# Mutating a nanobody against the nickel chaperone HypA

The target is HypA from an Omnitrophica bacterium, a metallochaperone that helps deliver nickel to maturing hydrogenases. Its binding site combines helical surfaces, where lysines flank hydrophobic side chains, with a neighboring loop. The binder is a 125-residue nanobody. All structures and binding outcomes here are computed, not measured.

Target sequence: MHEFTIAKAILKGVLKEVSEHNAKKISRVGLRVGLLKMVTPVSLQNAFDIVSSGTIANQARLDVEEVPGDELSIINIEIEKE

Starting nanobody: DVQLVESGGGLVNPGGSLRLSCAASGRTFIIGAMGWFRQAPGKEREFVVAIDRDGRTLDAVSLEGRFTISRDNAKNTVYLQINSLRPEDTAVYYCASSYYGIGGYSGSEDDVDYWGQGTLVTVSS

In silico complex, binder last:
């Protein structure tokens, strides 16, 4: 599924980013997603919940800003430390 | 930057049992699923089994329940218990890990982010 490919990319990017910040849990991820990616915020959240289950990003909320083009950007990550 | 080190391989008789271990080190908190692939002589590497942090598993259907995986999150280690060993189980067994949980697995090598060096299991005939 297309949304699963995008969700896996987001998860990989988020985990690499927080690896240098001693995160214990990821609670929220801000995203900018191009309309050419052909996904909706709901479909992306559902796919993300599936691929992130069993990781420190389990049930993290995706805050999606839809933009023109084919962008996929992580804008911010909310973490819980310790 | 995860390192995976397998151990426990060796020579066993048909019908015997063997327990493989894989210890992860490095930035282990980014690991989602861990598991095992194997490569028999002259064959492509194939998926065996995976387990996530919550203990949920995904097994290759052809293994007939002879392979049991378990995971110790405190030690960042997974174990593979192989029972009723057959000559066809002779292979190099590779530990594998991914950023995703098992919900992201299709049983393909493309699901794997980090590989171990492998440990040889030989079942005498």
């Amino acid at each position: 599924m297309h949304e699963f490919t995008i969700a896996k990319a987001i998860l990989k990017g988020v985990l690499k980013e927080v690896s240098e910040h001693n995160a214990k849990k990821i609670s929220r991820v801000g995203l900018r997603v191009g309309l050419l990616k052909m996904v909706t915020p709901v479909s992306l959240q559902n796919a993300f919940d599936i691929v992130s289950s069993g990781t420190i990003a389990n049930q993290a909320r995706l805050d999606v800003e839809e933009v023109p083009g084919d962008e996929l950007s992580i804008i911010n990550i909310e973490i819980e430390k310790e | 930057d995860v390192q995976l080190v397998e151990s426990g391989g060796g020579l066993v008789n048909p019908g015997g049992s063997l327990r493989l271990s894989c210890a992860a080190s490095g930035r282990t908190f980014i690991i989602g699923a861990m598991g095992w692939f194997r490569q028999a002589p002259g064959k492509e590497r194939e998926f065996v089994v995976a387990i996530d942090r919550d203990g949920r598993t995904l097994d290759a259907v052809s293994l007939e329940g002879r392979f049991t995986i378990s995971r110790d999150n405190a030690k960042n280690t997974v174990y593979l218990q192989i029972n009723s060993l057959r000559p066809e189980d002779t292979a190099v067994y590779y530990c594998a890990s991914s950023y995703y949980g098992i919900g992201g697995y299709s049983g393909s090598e493309d699901d794997v982010d980090y590989w171990g060096q492998g440990t040889l299991v030989t079942v005498s005939s």

At the outset, the binder's CDR1 loop rests F29 against target S19 and I56, and I30 against target L15. In CDR2, D52 and R53 lie against G54 of the target's loop. CDR3 lays Y99 across target K12, L15 and K16, and Y100 on target K8. The backbones of binder G101 and G104 hydrogen-bond to target V51 and K8, respectively, while binder D111 and D113 form salt bridges with target K8 and K12.

Each round mutates the parent, meaning the best design so far, and is compared with it. Mutations are always in the binder.

## Round 1: G103→V

The G103→V variant is predicted to hold the target more weakly than the parent does. In CDR3, G103 only grazes target F4 and I50, and with valine there is no reliable model of the complex. A side chain that branches next to the backbone may suit this loop poorly. Glycine stays.

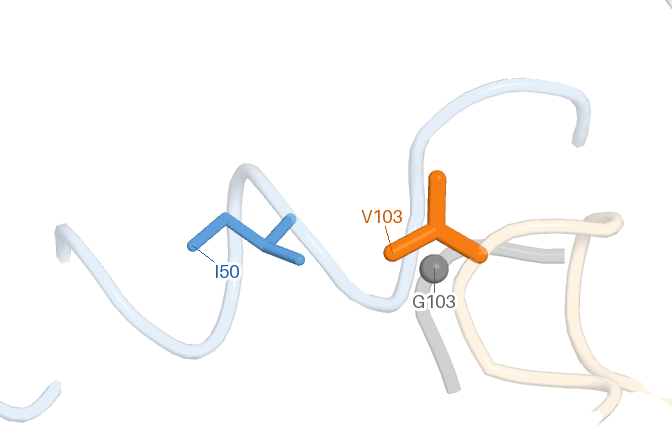
G103→V beside target I50, with the old residue in gray, the new side chain in orange and target residues in blue. In every panel, a dashed line is a polar contact in that particular model; the description keeps to bonds found in a majority of the models.

## Round 2: G103→E

Think of G103→E as a neutral mutation for predicted binding. Glutamate still brushes target I50 but no longer F4, and binder I30 picks up contact with target S19. The position evidently has room for a flexible side chain, though the negative charge finds no partner. The parent is unchanged.

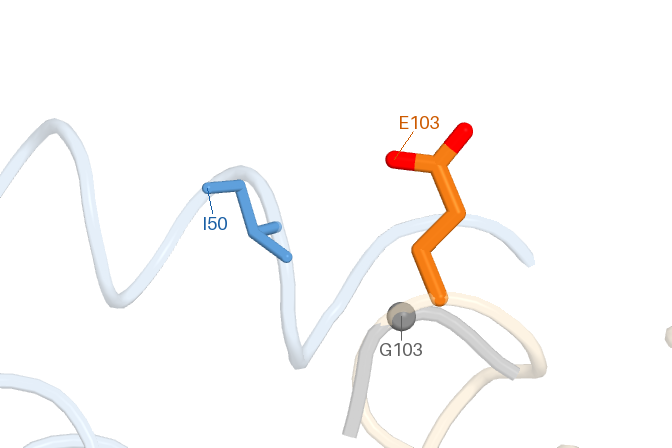
G103→E beside target I50.

## Round 3: G103→R

Adding G103→R should make binding about the same, according to the prediction. Arginine settles against target I50, which glycine merely skimmed, and binder F29 gains contact with target V18. These contacts bring no clear benefit, so the mutation is set aside. Since opposite charges fare alike, charge probably matters little here.

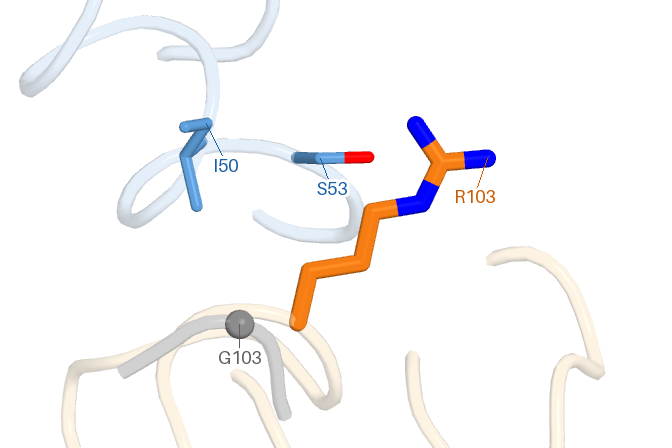
G103→R with target I50 and S53.

## Round 4: D52→E

Here D52→E lowers predicted binding. The parent's CDR2 aspartate lies against target G54, while the variant cannot be placed with confidence. Glutamate keeps the charge and adds just one methylene, which suggests that length matters this close to the target's backbone. Aspartate is retained.

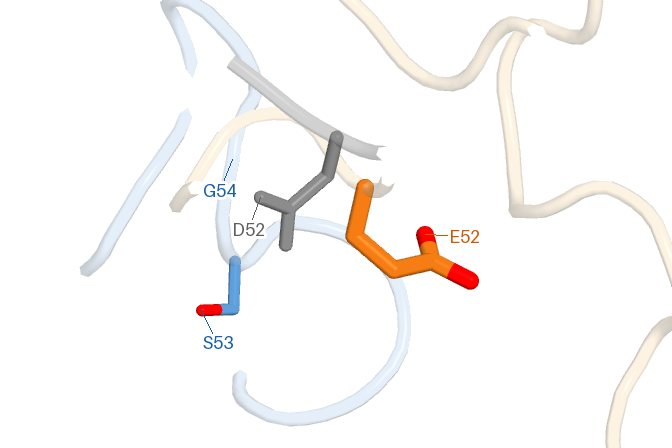
D52→E near target S53 and G54, with the variant laid onto the parent's pose.

## Round 5: D54→H

The computed affinity of D54→H marks a decline from the parent. Binder D54, in CDR2, lightly touches target S53 and G54. The histidine variant yields no dependable bound structure, so the cause is uncertain, but a small hydrogen-bonding group may fit beside this loop better than a ring. The parent stands.

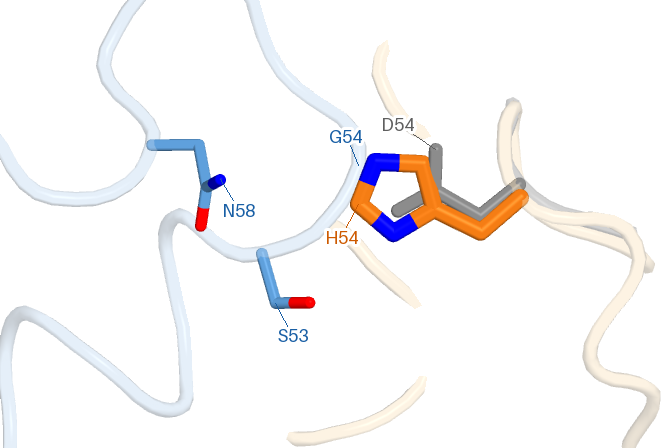
D54→H with target S53, G54 and N58.

## Round 6: D52→N + R53→H + D111→W

Applied to the parent, D52→N + R53→H + D111→W strongly disfavors predicted binding. Binder D52 and R53 normally meet target G54, and tryptophan cannot replace the charge that binder D111 offers target K8. No convincing complex emerges. With CDR2 and CDR3 altered together, the blame cannot be divided, and the set is dropped.

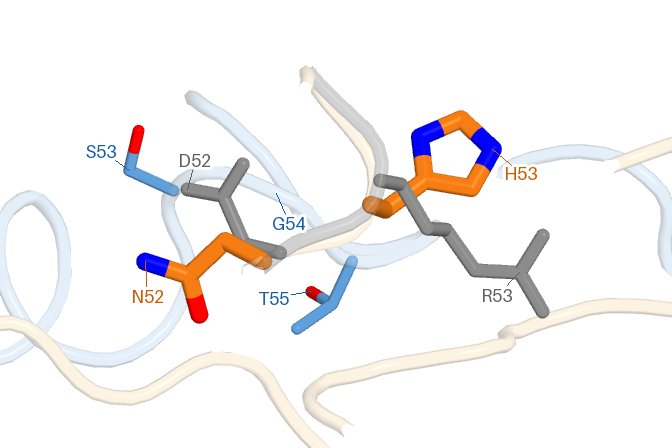
D52→N and R53→H near target S53, G54 and T55, with the variant laid onto the parent's pose.

## Round 7: F29→T

In the F29→T variant, the modelled bond with the target is stronger than in the parent. The CDR1 phenylalanine rested on target S19 and I56, whereas threonine only brushes target A23 and I56. Its neighbors gain, however: binder R27 forms a salt bridge with target E20, and binder I30 reaches target S19. Removing the ring may let CDR1 sit better along the helix. This variant becomes the parent.

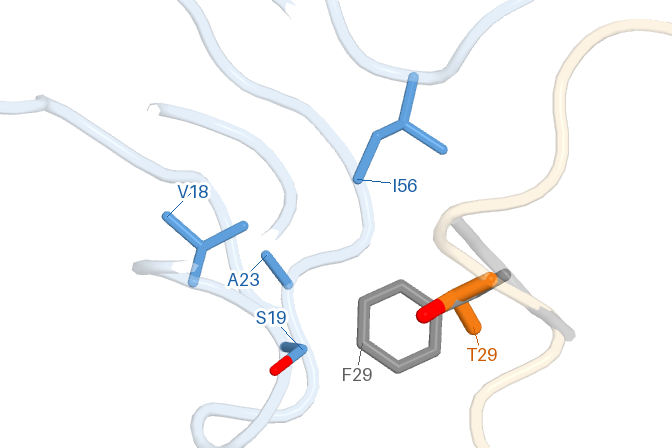
F29→T with target V18, S19, A23 and I56.

## Round 8: Y100→N

Think of Y100→N as leaving predicted binding about where it was. In this parent, the CDR3 tyrosine lies against target K8 and V51, and asparagine keeps only the K8 contact. The aromatic ring therefore seems dispensable. With no clear gain, the parent keeps tyrosine.

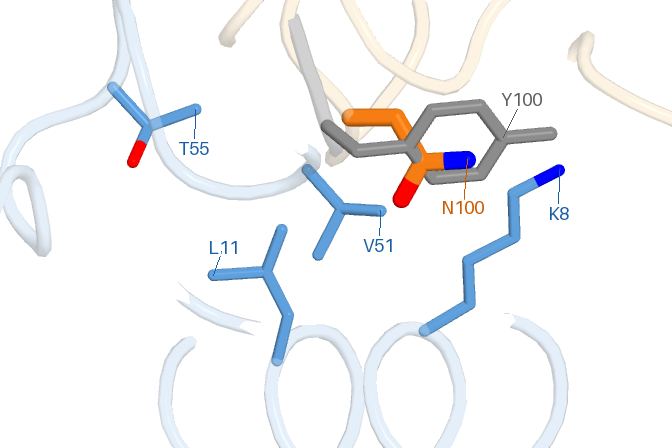
Y100→N with target K8, L11, V51 and T55.

## Round 9: I30→G

Adding I30→G to the binder is expected to make binding tighter. Isoleucine leaned on target L15 and S19, while glycine gives up that packing and hydrogen-bonds to S19 through its backbone. Losing the side chain plausibly gives CDR1 the room or flexibility to approach this small polar residue. The mutation joins F29→T in the parent.

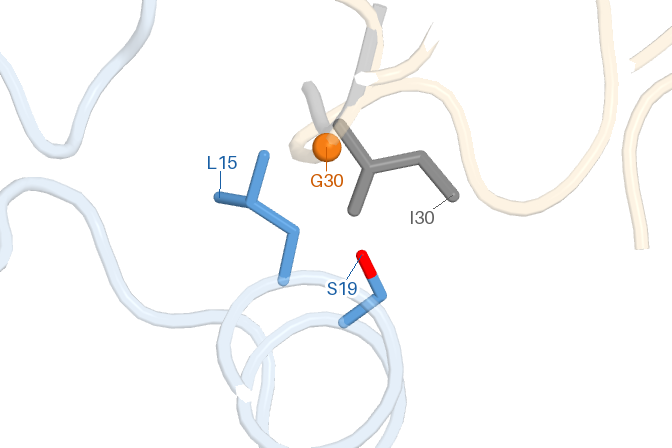
I30→G with target L15 and S19.

## Round 10: T29→S + G30→L + G104→F

Here T29→S + G30→L + G104→F sharply lowers computed binding. Serine, like threonine, makes only glancing contacts. Leucine trades the backbone hydrogen bond to target S19 for packing against L15, K16 and S19, and phenylalanine trades the bond to target K8 for packing against K8 and V51.

Elsewhere, binder D54 gains a hydrogen bond to target G54, and binder Y100 meets target L11. Yet CDR3 loses its G101 backbone bond to target V51 and its salt bridges to target K8 and K12. Added packing apparently cannot repay the lost polar contacts, though no single mutation can be blamed. None is kept.

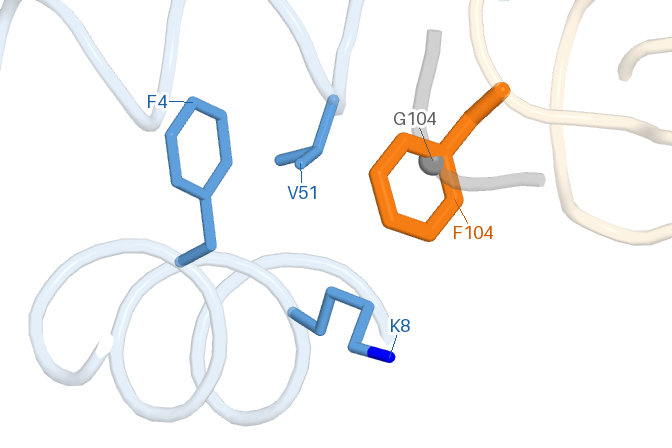
G104→F with target F4, K8 and V51.

## Round 11: R53→Q

For R53→Q, predicted affinity falls below the parent's. By now binder R53 lies along target G54, T55 and I56, and its backbone hydrogen-bonds to that of G54. Glutamine retains only the packing against G54. Arginine's longer side chain probably helps seat CDR2 on this loop, and it stays.

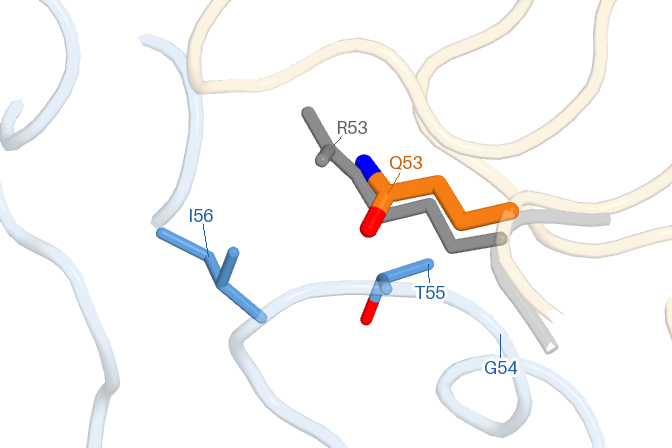
R53→Q with target G54, T55 and I56.

## Round 12: Y99→S

Applied to the parent, Y99→S disfavors modelled binding. The CDR3 tyrosine covers target K12, L15 and K16, where leucine and the lysines' hydrocarbon stems offer a good bed for a ring. Serine just skims target L11, K12, L15 and T55. A new hydrogen bond from binder D54 to the target's G54 backbone seems insufficient compensation, and tyrosine is kept.

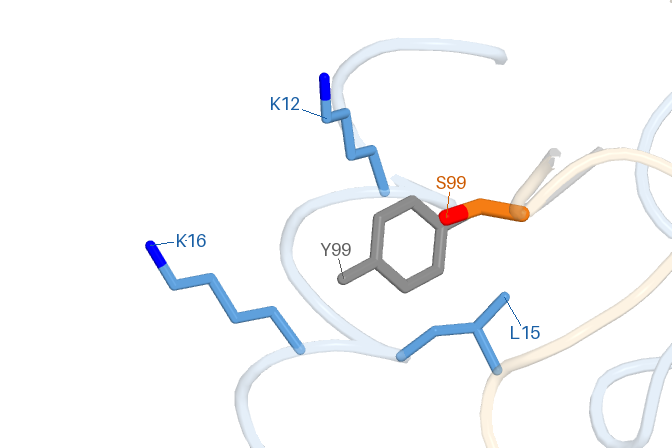
Y99→S with target K12, L15 and K16.

## Round 13: D52→R

Adding D52→R is predicted to make binding far weaker. The short acid against target G54 becomes a long, positive side chain, and no trustworthy binding arrangement is found. Together with round 4, this suggests limited room, with charge reversal perhaps adding to the cost. The parent carries on unchanged.

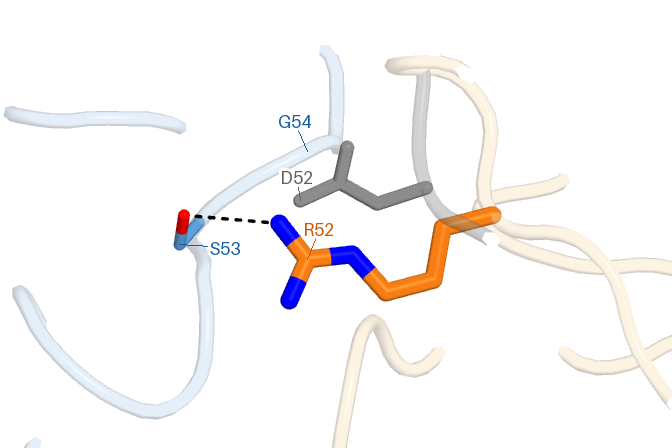
D52→R with target S53 and G54.

## Round 14: Y100→F + G101→A + D111→S

Here Y100→F + G101→A + D111→S greatly reduces predicted binding. In the parent's CDR3, Y100 touches target K8, D111 pairs with that lysine's charge, and G101 bonds backbone to backbone with target V51. The variant has no reliable placement. Alanine may distort the loop and serine removes the charge, but these effects are not separated. The set is discarded.

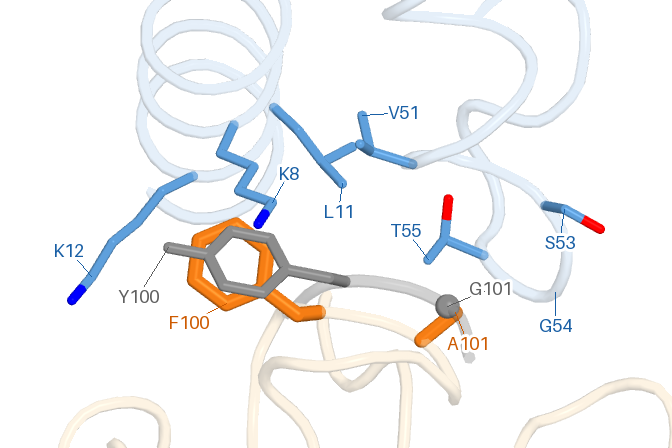
Y100→F and G101→A with target K8, L11, K12, V51, S53, G54 and T55.

## Round 15: R27→L + Y100→S + G103→F

The computed affinity of R27→L + Y100→S + G103→F shows a steep decline from the parent. Beforehand, binder R27 rests on target E20, Y100 rests on target K8, and G103 grazes target I50. Afterward, the complex is too uncertain to read. Losing the positive charge beside E20 could hurt, as could either CDR3 change. The parent is retained.

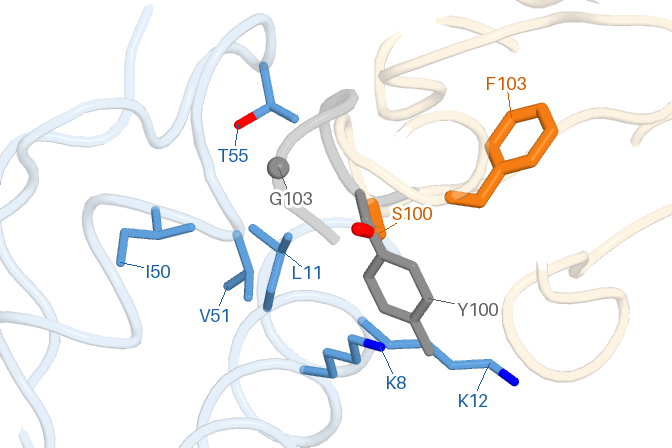
Y100→S and G103→F with target K8, L11, K12, I50, V51 and T55.

## Round 16: G104→V

Applied to the parent, G104→V is predicted to disfavor binding. Valine presses against target K8 and V51, but glycine's backbone hydrogen bond to K8 disappears, as does the bond between binder G101 and target V51. Echoing round 10, bulk here seems to displace the CDR3 backbone from its partners. Glycine remains.

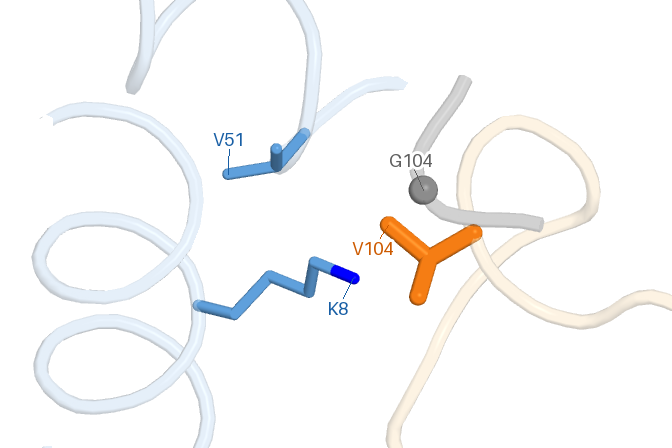
G104→V with target K8 and V51.

## Round 17: Y100→N + Y105→F + D113→N

In the Y100→N + Y105→F + D113→N variant, predicted binding is stronger than in the parent. Within CDR3, N100 keeps the contact with target K8, position 105 has no consistent target contact before or after, and N113 only brushes target K12, giving up the salt bridge. In CDR2, D54 gains a hydrogen bond to the target's G54 backbone.

These contacts do not clearly explain the gain. Y100→N alone was neutral in an earlier parent, and the other mutations are not isolated, so credit belongs to the combination. It becomes the parent.

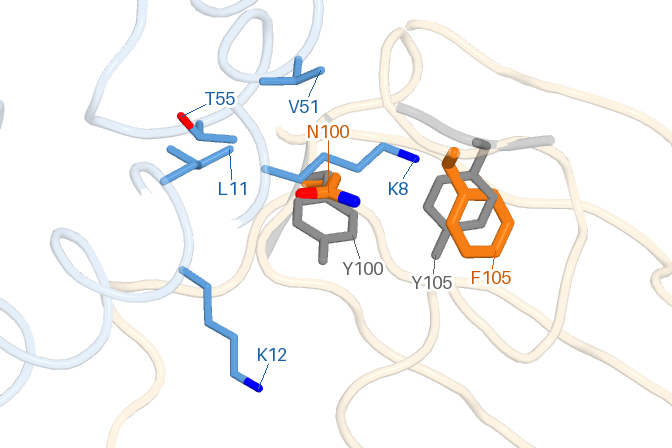
Y100→N and Y105→F with target K8, L11, K12, V51 and T55.

## Round 18: Y99→A

Think of Y99→A as a major downgrade to predicted binding. A methyl group replaces the side chain that spanned target K12, L15 and K16, and the variant finds no credible bound position. As with serine in round 12, the likely problem is too little surface to cover this part of the helix. Tyrosine stays.

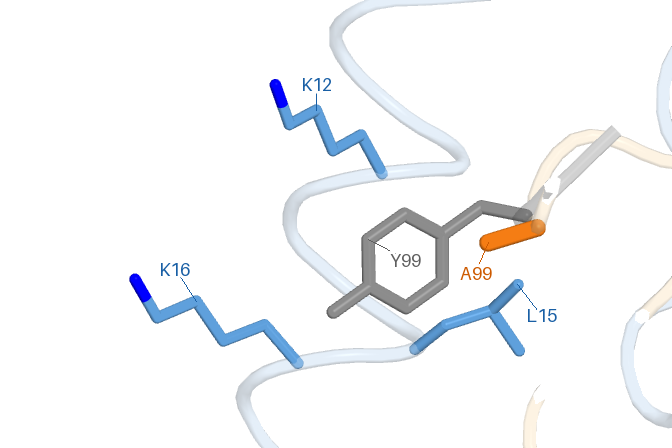
Y99→A with target K12, L15 and K16.

## What this target wants from a binder

The best design comes from round 17 and carries F29→T + I30→G + Y100→N + Y105→F + D113→N. It is predicted to bind far better than the starting nanobody, with moderate confidence in the modelled interface.

Final nanobody: DVQLVESGGGLVNPGGSLRLSCAASGRTTGIGAMGWFRQAPGKEREFVVAIDRDGRTLDAVSLEGRFTISRDNAKNTVYLQINSLRPEDTAVYYCASSYNGIGGFSGSEDDVNYWGQGTLVTVSS

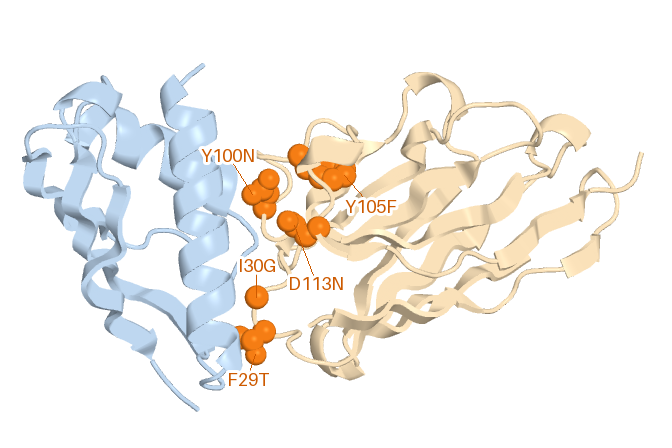
The whole final complex, with the target in pale blue, the binder in pale orange and side chains that differ from the start as orange spheres.

In CDR3, the predictions favor a large aromatic side chain, Y99, across target K12, L15 and K16. They also favor glycine at 104, whose backbone bonds to target K8. Binder G101 bonds to target V51 and binder D111 pairs with K8, and both look worth keeping, although they were changed only in combinations. Position 100 accepts asparagine, position 103 tolerates glutamate or arginine, and the salt bridge from 113 appears dispensable.

In CDR2, the predictions favor short aspartates at 52 and 54 around a long arginine at 53, all meeting the target's loop at G54. Binder R56 also hydrogen-bonds to target S53 in the final model. In CDR1, they favor small residues, threonine at 29 and glycine at 30, with the backbone reaching target S19 and binder R27 pairing with target E20.

The changes to avoid, by these predictions, are shrinking binder Y99, lengthening D52, replacing R53 with glutamine or D54 with histidine, and placing valine at 103 or bulk at 104. Above all, they disfavor extra packing that comes at the expense of backbone hydrogen bonds.